# Substitutions in a nanobody against an HI0074 family subunit

The target was the HI0074 family nucleotidyltransferase substrate-binding subunit from Bacillaceae.

Target sequence: MNDIIRDAAIQRFEFTFEASWKAAKQYLFDIEGLDIGSPKGVIRSSREVGLLSDDETILALKMVDHRNLTVYTYNEELSIEIFQQLTNYLDLIGKWLKQIKERC

Starting nanobody, numbered sequentially rather than by an antibody scheme: QVQLVESGGGLVQAGGSLRLSCAASGSISSDDSMGWYRQAPGKQRELVAAIIVGDTIIYADSVKGRFTLSRDNAKNTVYLQMNSLKPEDTAVYYCNVNGDKNYWGQGTQVTVSS

Computed backbone of the complex, before any changes:
Amino acid sequence: MNDIIRDAAIQRFEFTFEASWKAAKQYLFDIEGLDIGSPKGVIRSSREVGLLSDDETILALKMVDHRNLTVYTYNEELSIEIFQQLTNYLDLIGKWLKQIKERC
Amino acid sequence: QVQLVESGGGLVQAGGSLRLSCAASGSISSDDSMGWYRQAPGKQRELVAAIIVGDTIIYADSVKGRFTLSRDNAKNTVYLQMNSLKPEDTAVYYCNVNGDKNYWGQGTQVTVSS
């Protein structure tokens, strides 16, 4: 029962992550003139232009590593770790998107 | 730019051991993840073991307890110690560095005979 709820929450996170980094990619292209093609690149450029703090950038890079690993395996230990971080990742995404909206 | 040089593959009998190494050169950040993936014929590439941001090591369930990933930061090299090898471990093993770009080695063949 908890496994089903956890897997569903992680699937929602995966969708939210994809939409969010692509929104940041579009912002960097349209507003900052930066053409960045990877999630880690978008996150590091977001730090450089002030959308993320240093600490937020580290958490965002870890978020990308977690998301990338789910592409190559289903792993219960990884799923538990992601679920434990889920609130932190979603809060981070919220702050990131708010900065984009405010055109920092 | 990152270049990867893999070594240590080969033919081994079931129950045997191999040690893979991957030396990375070029611009490597401490935030970059490094690891090993494998692809058997007709199958998709899958995770074997990776070190991610924060020095956490993730293992595929099928290799836990048998394989050990380690890193020598001074040499930008990762090692995969593979013990108790099984025929199902037969695959091409690829080193990966994931930083600003996703870098892959050319692959090294591991063949485990029964």

Every structure and outcome here was a prediction, with no measured affinity behind it.

## Asp31 to Tyr and Asn98 to Gln

We began with Asp31 to Tyr in CDR1 and Asn98 to Gln in CDR3, and this mutant ranked far lower than the starting nanobody. Asp31 had rested against the target's Leu61, while Asn98 made a backbone hydrogen bond to its Lys40. Both replacements were larger, so crowding was possible, but the mutant had no reliable pose to inspect.

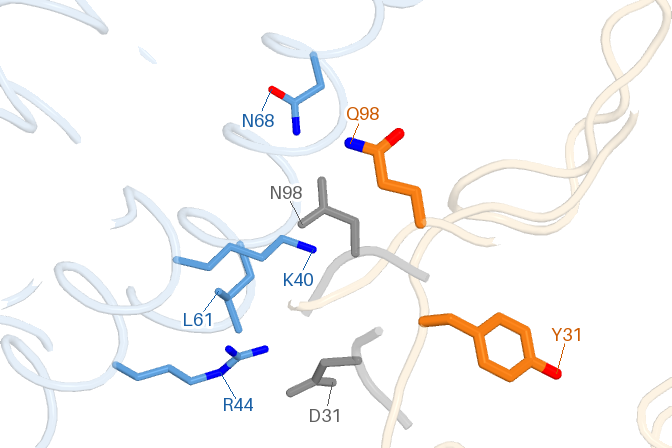
Asp31 to Tyr and Asn98 to Gln, with old side chains in gray, new ones in orange, and target Lys40, Arg44, Leu61 and Asn68 in blue. Each close-up shows one of several predicted models, with close polar atoms joined by dashes; the discussion ignores those that don't recur across predictions.

## Ile52 to Lys and Asp100 to Ser

Ile52 to Lys in CDR2, paired with Asp100 to Ser in CDR3, was predicted to bind much more weakly. Ile52 had packed against target Asp65, and Asp100 had formed a salt bridge with Arg44 and a backbone hydrogen bond to Ser38. Lysine might seem a natural partner for Asp65, yet no convincing complex emerged. Either substitution could have been responsible.

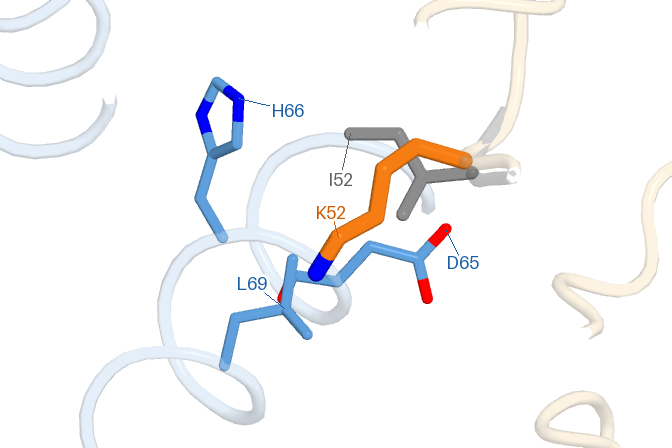
Ile52 to Lys, laid onto the earlier design's pose, beside target Asp65, His66 and Leu69.

## Ile52 to His and Gly99 to Glu

With Ile52 to His and Gly99 to Glu, the predicted effect was strongly negative. Gly99, in CDR3, had only grazed the target's Lys40 and Arg44. Glutamate offered a complementary charge there, but also added bulk where there had been no side chain. The model could not settle on a pose, leaving the two effects tangled.

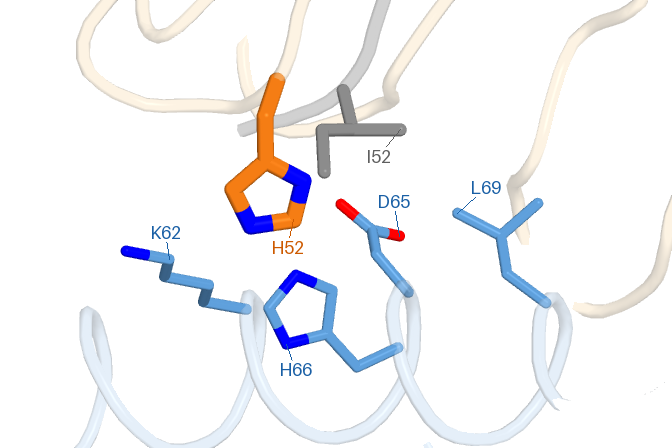
Ile52 to His near target Lys62, Asp65, His66 and Leu69.

## Val53 to Arg and Asp100 to Tyr

The mutant carrying Val53 to Arg and Asp100 to Tyr came out far behind in the prediction. Val53, in CDR2, had lain against target Leu61 and Lys62, with a backbone hydrogen bond to Asp65. Arginine may have been unwelcome beside Lys62, and tyrosine removed the charge that paired with Arg44. With the binding mode uncertain, these remained guesses.

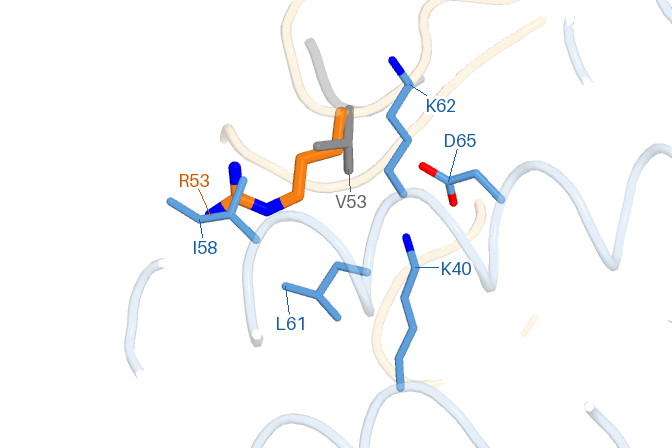
Val53 to Arg among target Ile58, Leu61, Lys62 and Asp65.

## Ile52 to His

On its own, Ile52 to His was predicted to be very harmful. Replacing the branched hydrocarbon that leaned on target Asp65 with a polar ring was enough to leave no dependable pose. This suggested that the site needed nonpolar packing despite the nearby acid, and that the earlier histidine mutant could have failed without any contribution from Glu99.

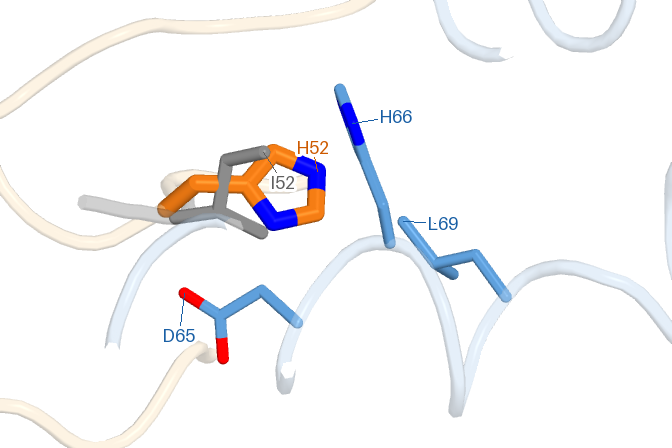
Ile52 to His beside target Asp65, His66 and Leu69.

## Ile58 to Val and Asn102 to Asp

Ile58 to Val in CDR2, together with Asn102 to Asp in CDR3, ranked higher, and this mutant became the parent sequence. The smaller valine still packed against target Leu69. Asn102 had merely brushed Tyr72, and aspartate found no lasting partner. These contacts did not explain the gain, and neither substitution could claim it alone.

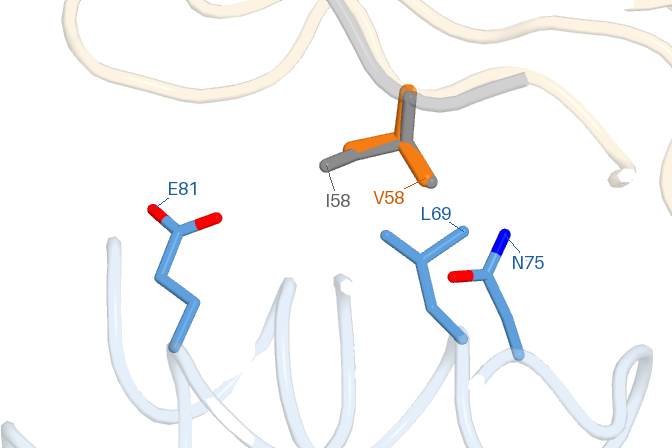
Ile58 to Val with target Leu69, Asn75 and Glu81.

## Asn98 to Tyr and Gly99 to Ser

Asn98 to Tyr with Gly99 to Ser ranked about level with the parent sequence, which was kept. In that parent, Asn98 hydrogen-bonded to target Asn68 as well as Lys40. Tyrosine traded those bonds for packing against Lys40, Val64 and Asn68, while Ser99 hardly reached Lys40.

Elsewhere, the nanobody's Asp100 let go of Ser38 and Arg44, but its Asp61 gained a hydrogen bond to the backbone of Glu76, and its Asp102 one to Tyr72. Gains and losses may have cancelled.

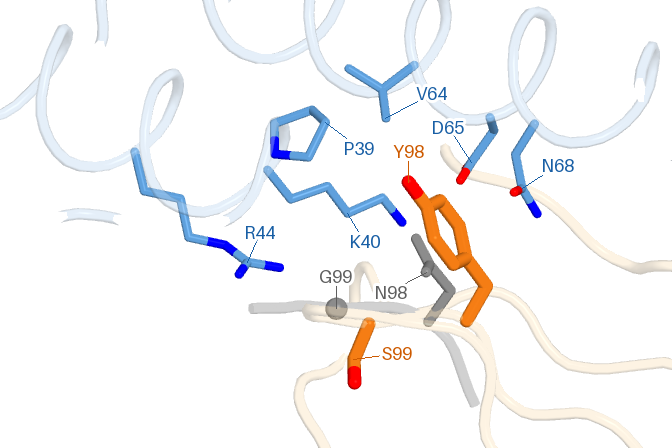
Asn98 to Tyr and Gly99 to Ser near target Lys40, Arg44, Val64 and Asn68.

## Ser33 to Ala

Ser33 to Ala, in CDR1, was predicted to be harmless, but brought no benefit and was not adopted. Both side chains made only glancing contact with the target's Lys40 and Asp65, so the hydroxyl apparently contributed little in this parent sequence.

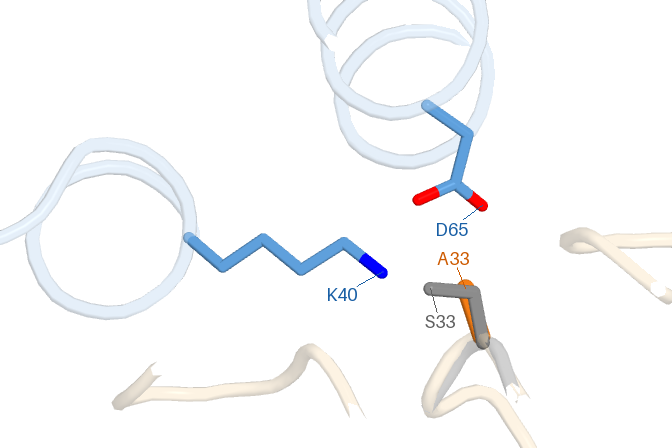
Ser33 to Ala beside target Lys40 and Asp65.

## Ser29 to Thr and Asn98 to Thr

Ser29 to Thr in CDR1, combined with Asn98 to Thr, was predicted to bind more weakly. Position 29 stayed at the fringe of target Arg44. Thr98 preserved the backbone hydrogen bond to Lys40 but lost the bond to Asn68, perhaps because its polar group had less reach. That was a plausible cause, though the pairing prevented a firm assignment.

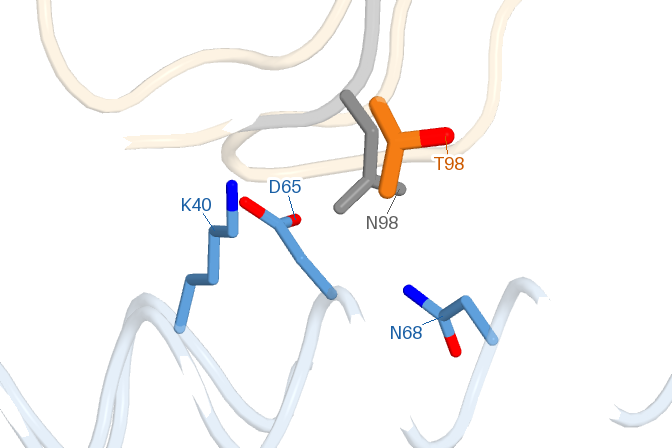
Asn98 to Thr with target Lys40, Asp65 and Asn68.

## Asn98 to Gln

Asn98 to Gln by itself ranked lower than the parent sequence. Glutamine kept the hydrogen bonds to target Lys40 and Asn68 and even added packing against Asn68, so the contacts offered no explanation. The pose did survive, hinting that Tyr31 had played a part in the first mutant's much larger drop, although the backgrounds differed.

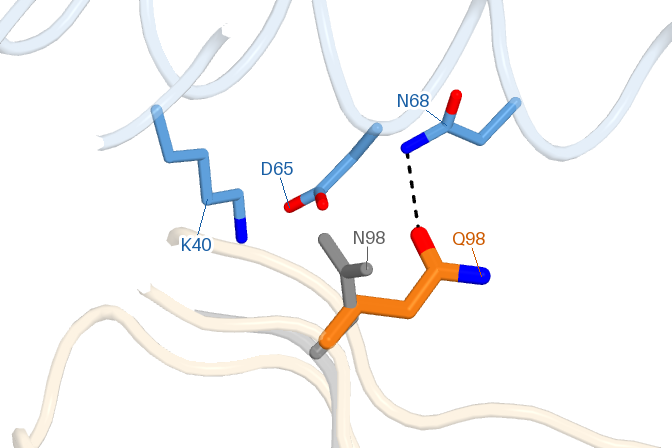
Asn98 to Gln with target Lys40, Asp65 and Asn68.

## Asp31 to Thr

Asp31 to Thr was predicted to be helpful, and it joined Val58 and Asp102 in the parent sequence. Threonine retained the backbone hydrogen bond to target Lys40 and the packing on Leu61, and added a hydrogen bond to Arg44. Its mixed character probably suited this spot, offering a hydroxyl for the arginine and a methyl group for the leucine.

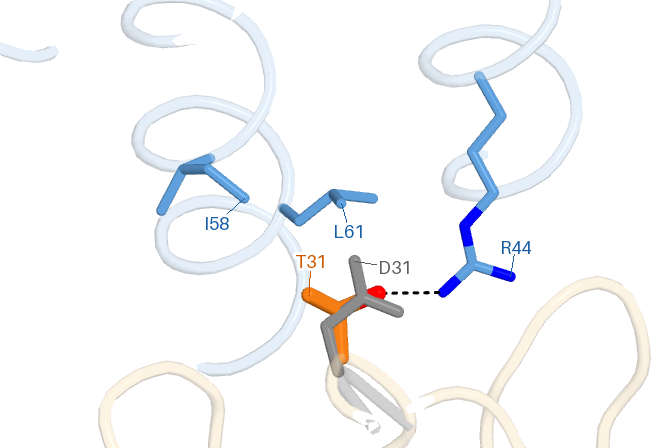
Asp31 to Thr near target Arg44, Ile58 and Leu61.

## Ile52 to Arg and Val58 to Met

For Ile52 to Arg plus Val58 to Met, the predicted effect was sharply negative. The nanobody residues that had packed on target Asp65 and Leu69 both grew longer, and no trustworthy pose remained. Methionine's share was unknown, but arginine fitted a pattern: every mutant with a polar or charged residue at position 52 had fallen far behind.

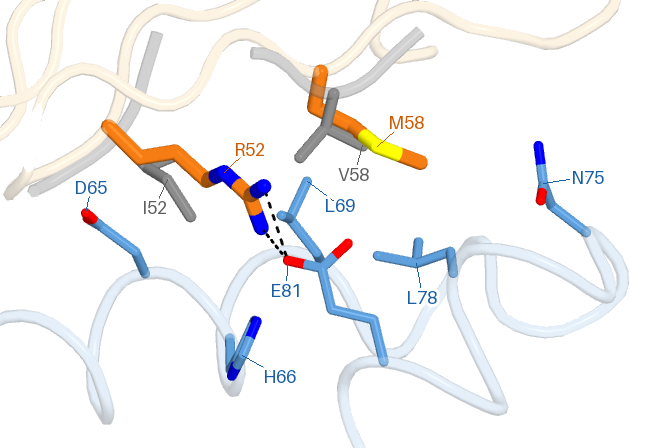
Ile52 to Arg and Val58 to Met near target Asp65, His66, Leu69 and Leu78.

## Thr31 to Asp and Asp102 to Asn

Restoring two starting residues, by Thr31 to Asp and Asp102 to Asn, gave a mutant that came out behind in the prediction. Asp31 kept the contacts with target Lys40 and Leu61 and now formed a salt bridge with Arg44, while neither residue at position 102 engaged the target consistently. The result agreed with the earlier preference for threonine, suggesting that a salt bridge need not beat a neutral hydrogen bond.

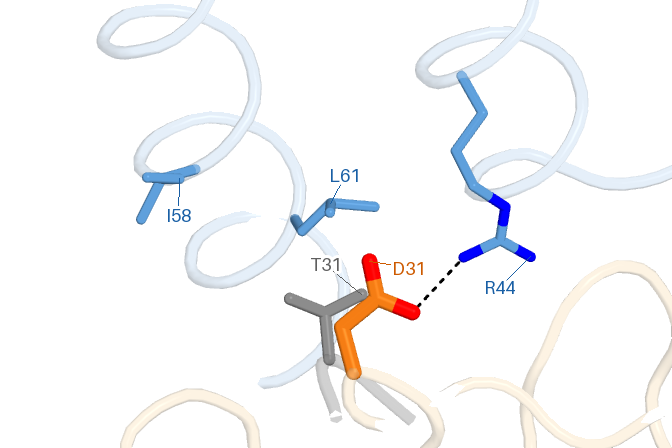
Thr31 to Asp near target Arg44, Ile58 and Leu61.

## Thr31 to Asp and Asp102 to Glu

Thr31 to Asp with Asp102 to Glu also ranked lower. Asp31 again paired with target Arg44 and rested on Leu61, but its backbone hydrogen bond to Lys40 disappeared, as did the bond from the nanobody's Asn98 to Asn68. Glu102 only skimmed Tyr72. Aspartate at position 31 was the common thread, though a cost at position 102 could not be excluded.

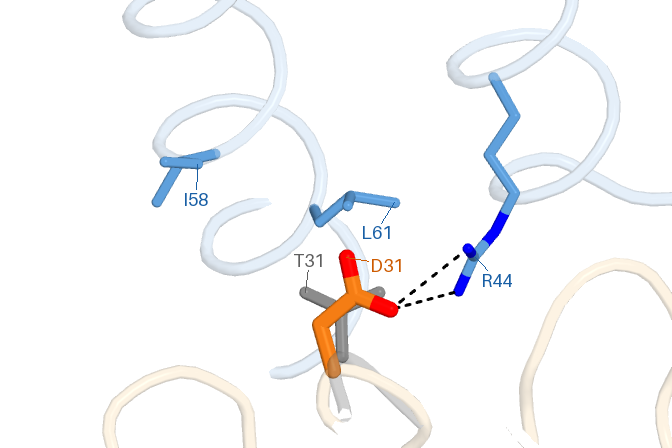
Thr31 to Asp with target Arg44, Ile58 and Leu61.

## Asp100 to Gln

Asp100 to Gln left predicted binding essentially unchanged, so the parent sequence stood. Glutamine held the backbone hydrogen bond to target Ser38 but gave up the salt bridge with Arg44, and the nanobody's Asn98 lost its bond to Asn68. The charge at position 100 therefore looked dispensable, possibly because CDR1 also engaged Arg44.

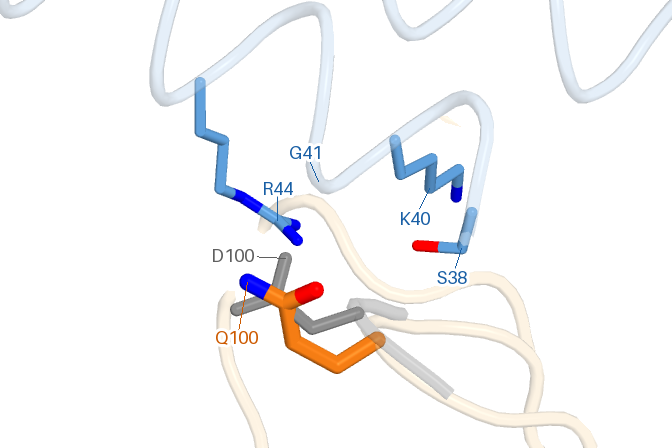
Asp100 to Gln beside target Ser38, Lys40, Gly41 and Arg44.

## Val53 to Pro and Gly54 to Leu

Val53 to Pro with Gly54 to Leu, both in CDR2, was predicted to bind much more tightly and became the parent sequence. Proline kept the packing against target Leu61 and Lys62 but, having no backbone NH, lost the hydrogen bond to Asp65. Where glycine had made no persistent contact, leucine lay against the target's Ile58 and Lys62.

The nanobody's Thr56 also settled against Lys62, and its Asn98 gained a further hydrogen bond to Lys40, while the Thr31 backbone bond to Lys40 and the Asn98 bond to Asn68 were lost. Leucine probably covered more nonpolar surface, and proline may have stiffened the loop, but neither was tested alone.

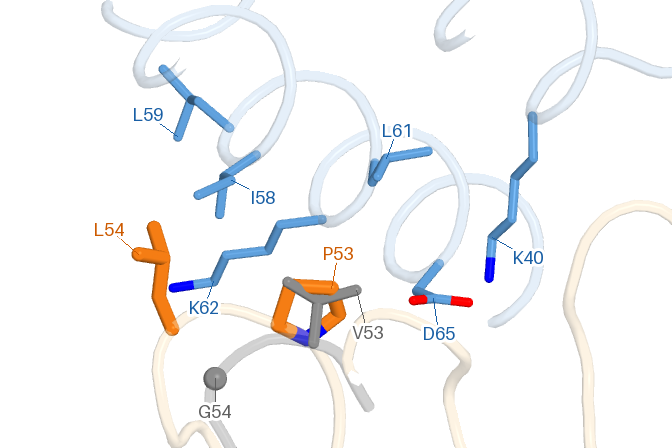
Val53 to Pro and Gly54 to Leu against target Ile58, Leu61, Lys62 and Asp65.

## What the predictions favored on this target

That last mutant was the best overall. It carried Thr31, Pro53, Leu54, Val58 and Asp102, had a confidently modelled interface, and ranked far higher than the start.

Final sequence: QVQLVESGGGLVQAGGSLRLSCAASGSISSTDSMGWYRQAPGKQRELVAAIIPLDTIVYADSVKGRFTLSRDNAKNTVYLQMNSLKPEDTAVYYCNVNGDKDYWGQGTQVTVSS

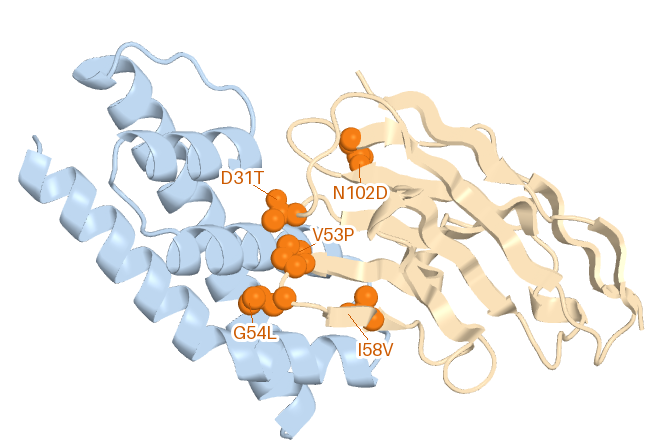
The whole final complex, with the target in pale blue, the nanobody in pale orange, and side chains that differ from the start as orange spheres.

The predictions favored nonpolar CDR2 side chains against the target's helical surface from Ile58 to His66: isoleucine at nanobody position 52, followed by proline and leucine as a pair. Around them, Thr56 hydrogen-bonded to target Lys62, Ser33 bonded to Asp65, and Val58 now packed on Leu78.

Near the target's Lys40 and Arg44, they favored small polar residues: threonine at position 31 and asparagine at 98. The nanobody's Asp32 and Asp100 formed salt bridges with Arg44, although glutamine served about as well at 100.

The framework contributed too, though it was never varied. Its Tyr37 and Leu47 packed on target Tyr72, with Leu47 also covering Leu69. Its Asp61 bonded to Asn75 and Glu76 while sitting near the like-charged Glu77, which paired with the nanobody's Lys64.

The predictions argued against histidine at position 52, and probably lysine or arginine there, and against aspartate at 31 or glutamine at 98. Broadly, they rewarded close nonpolar packing and well-placed hydrogen bonds more than matching the nearest charge.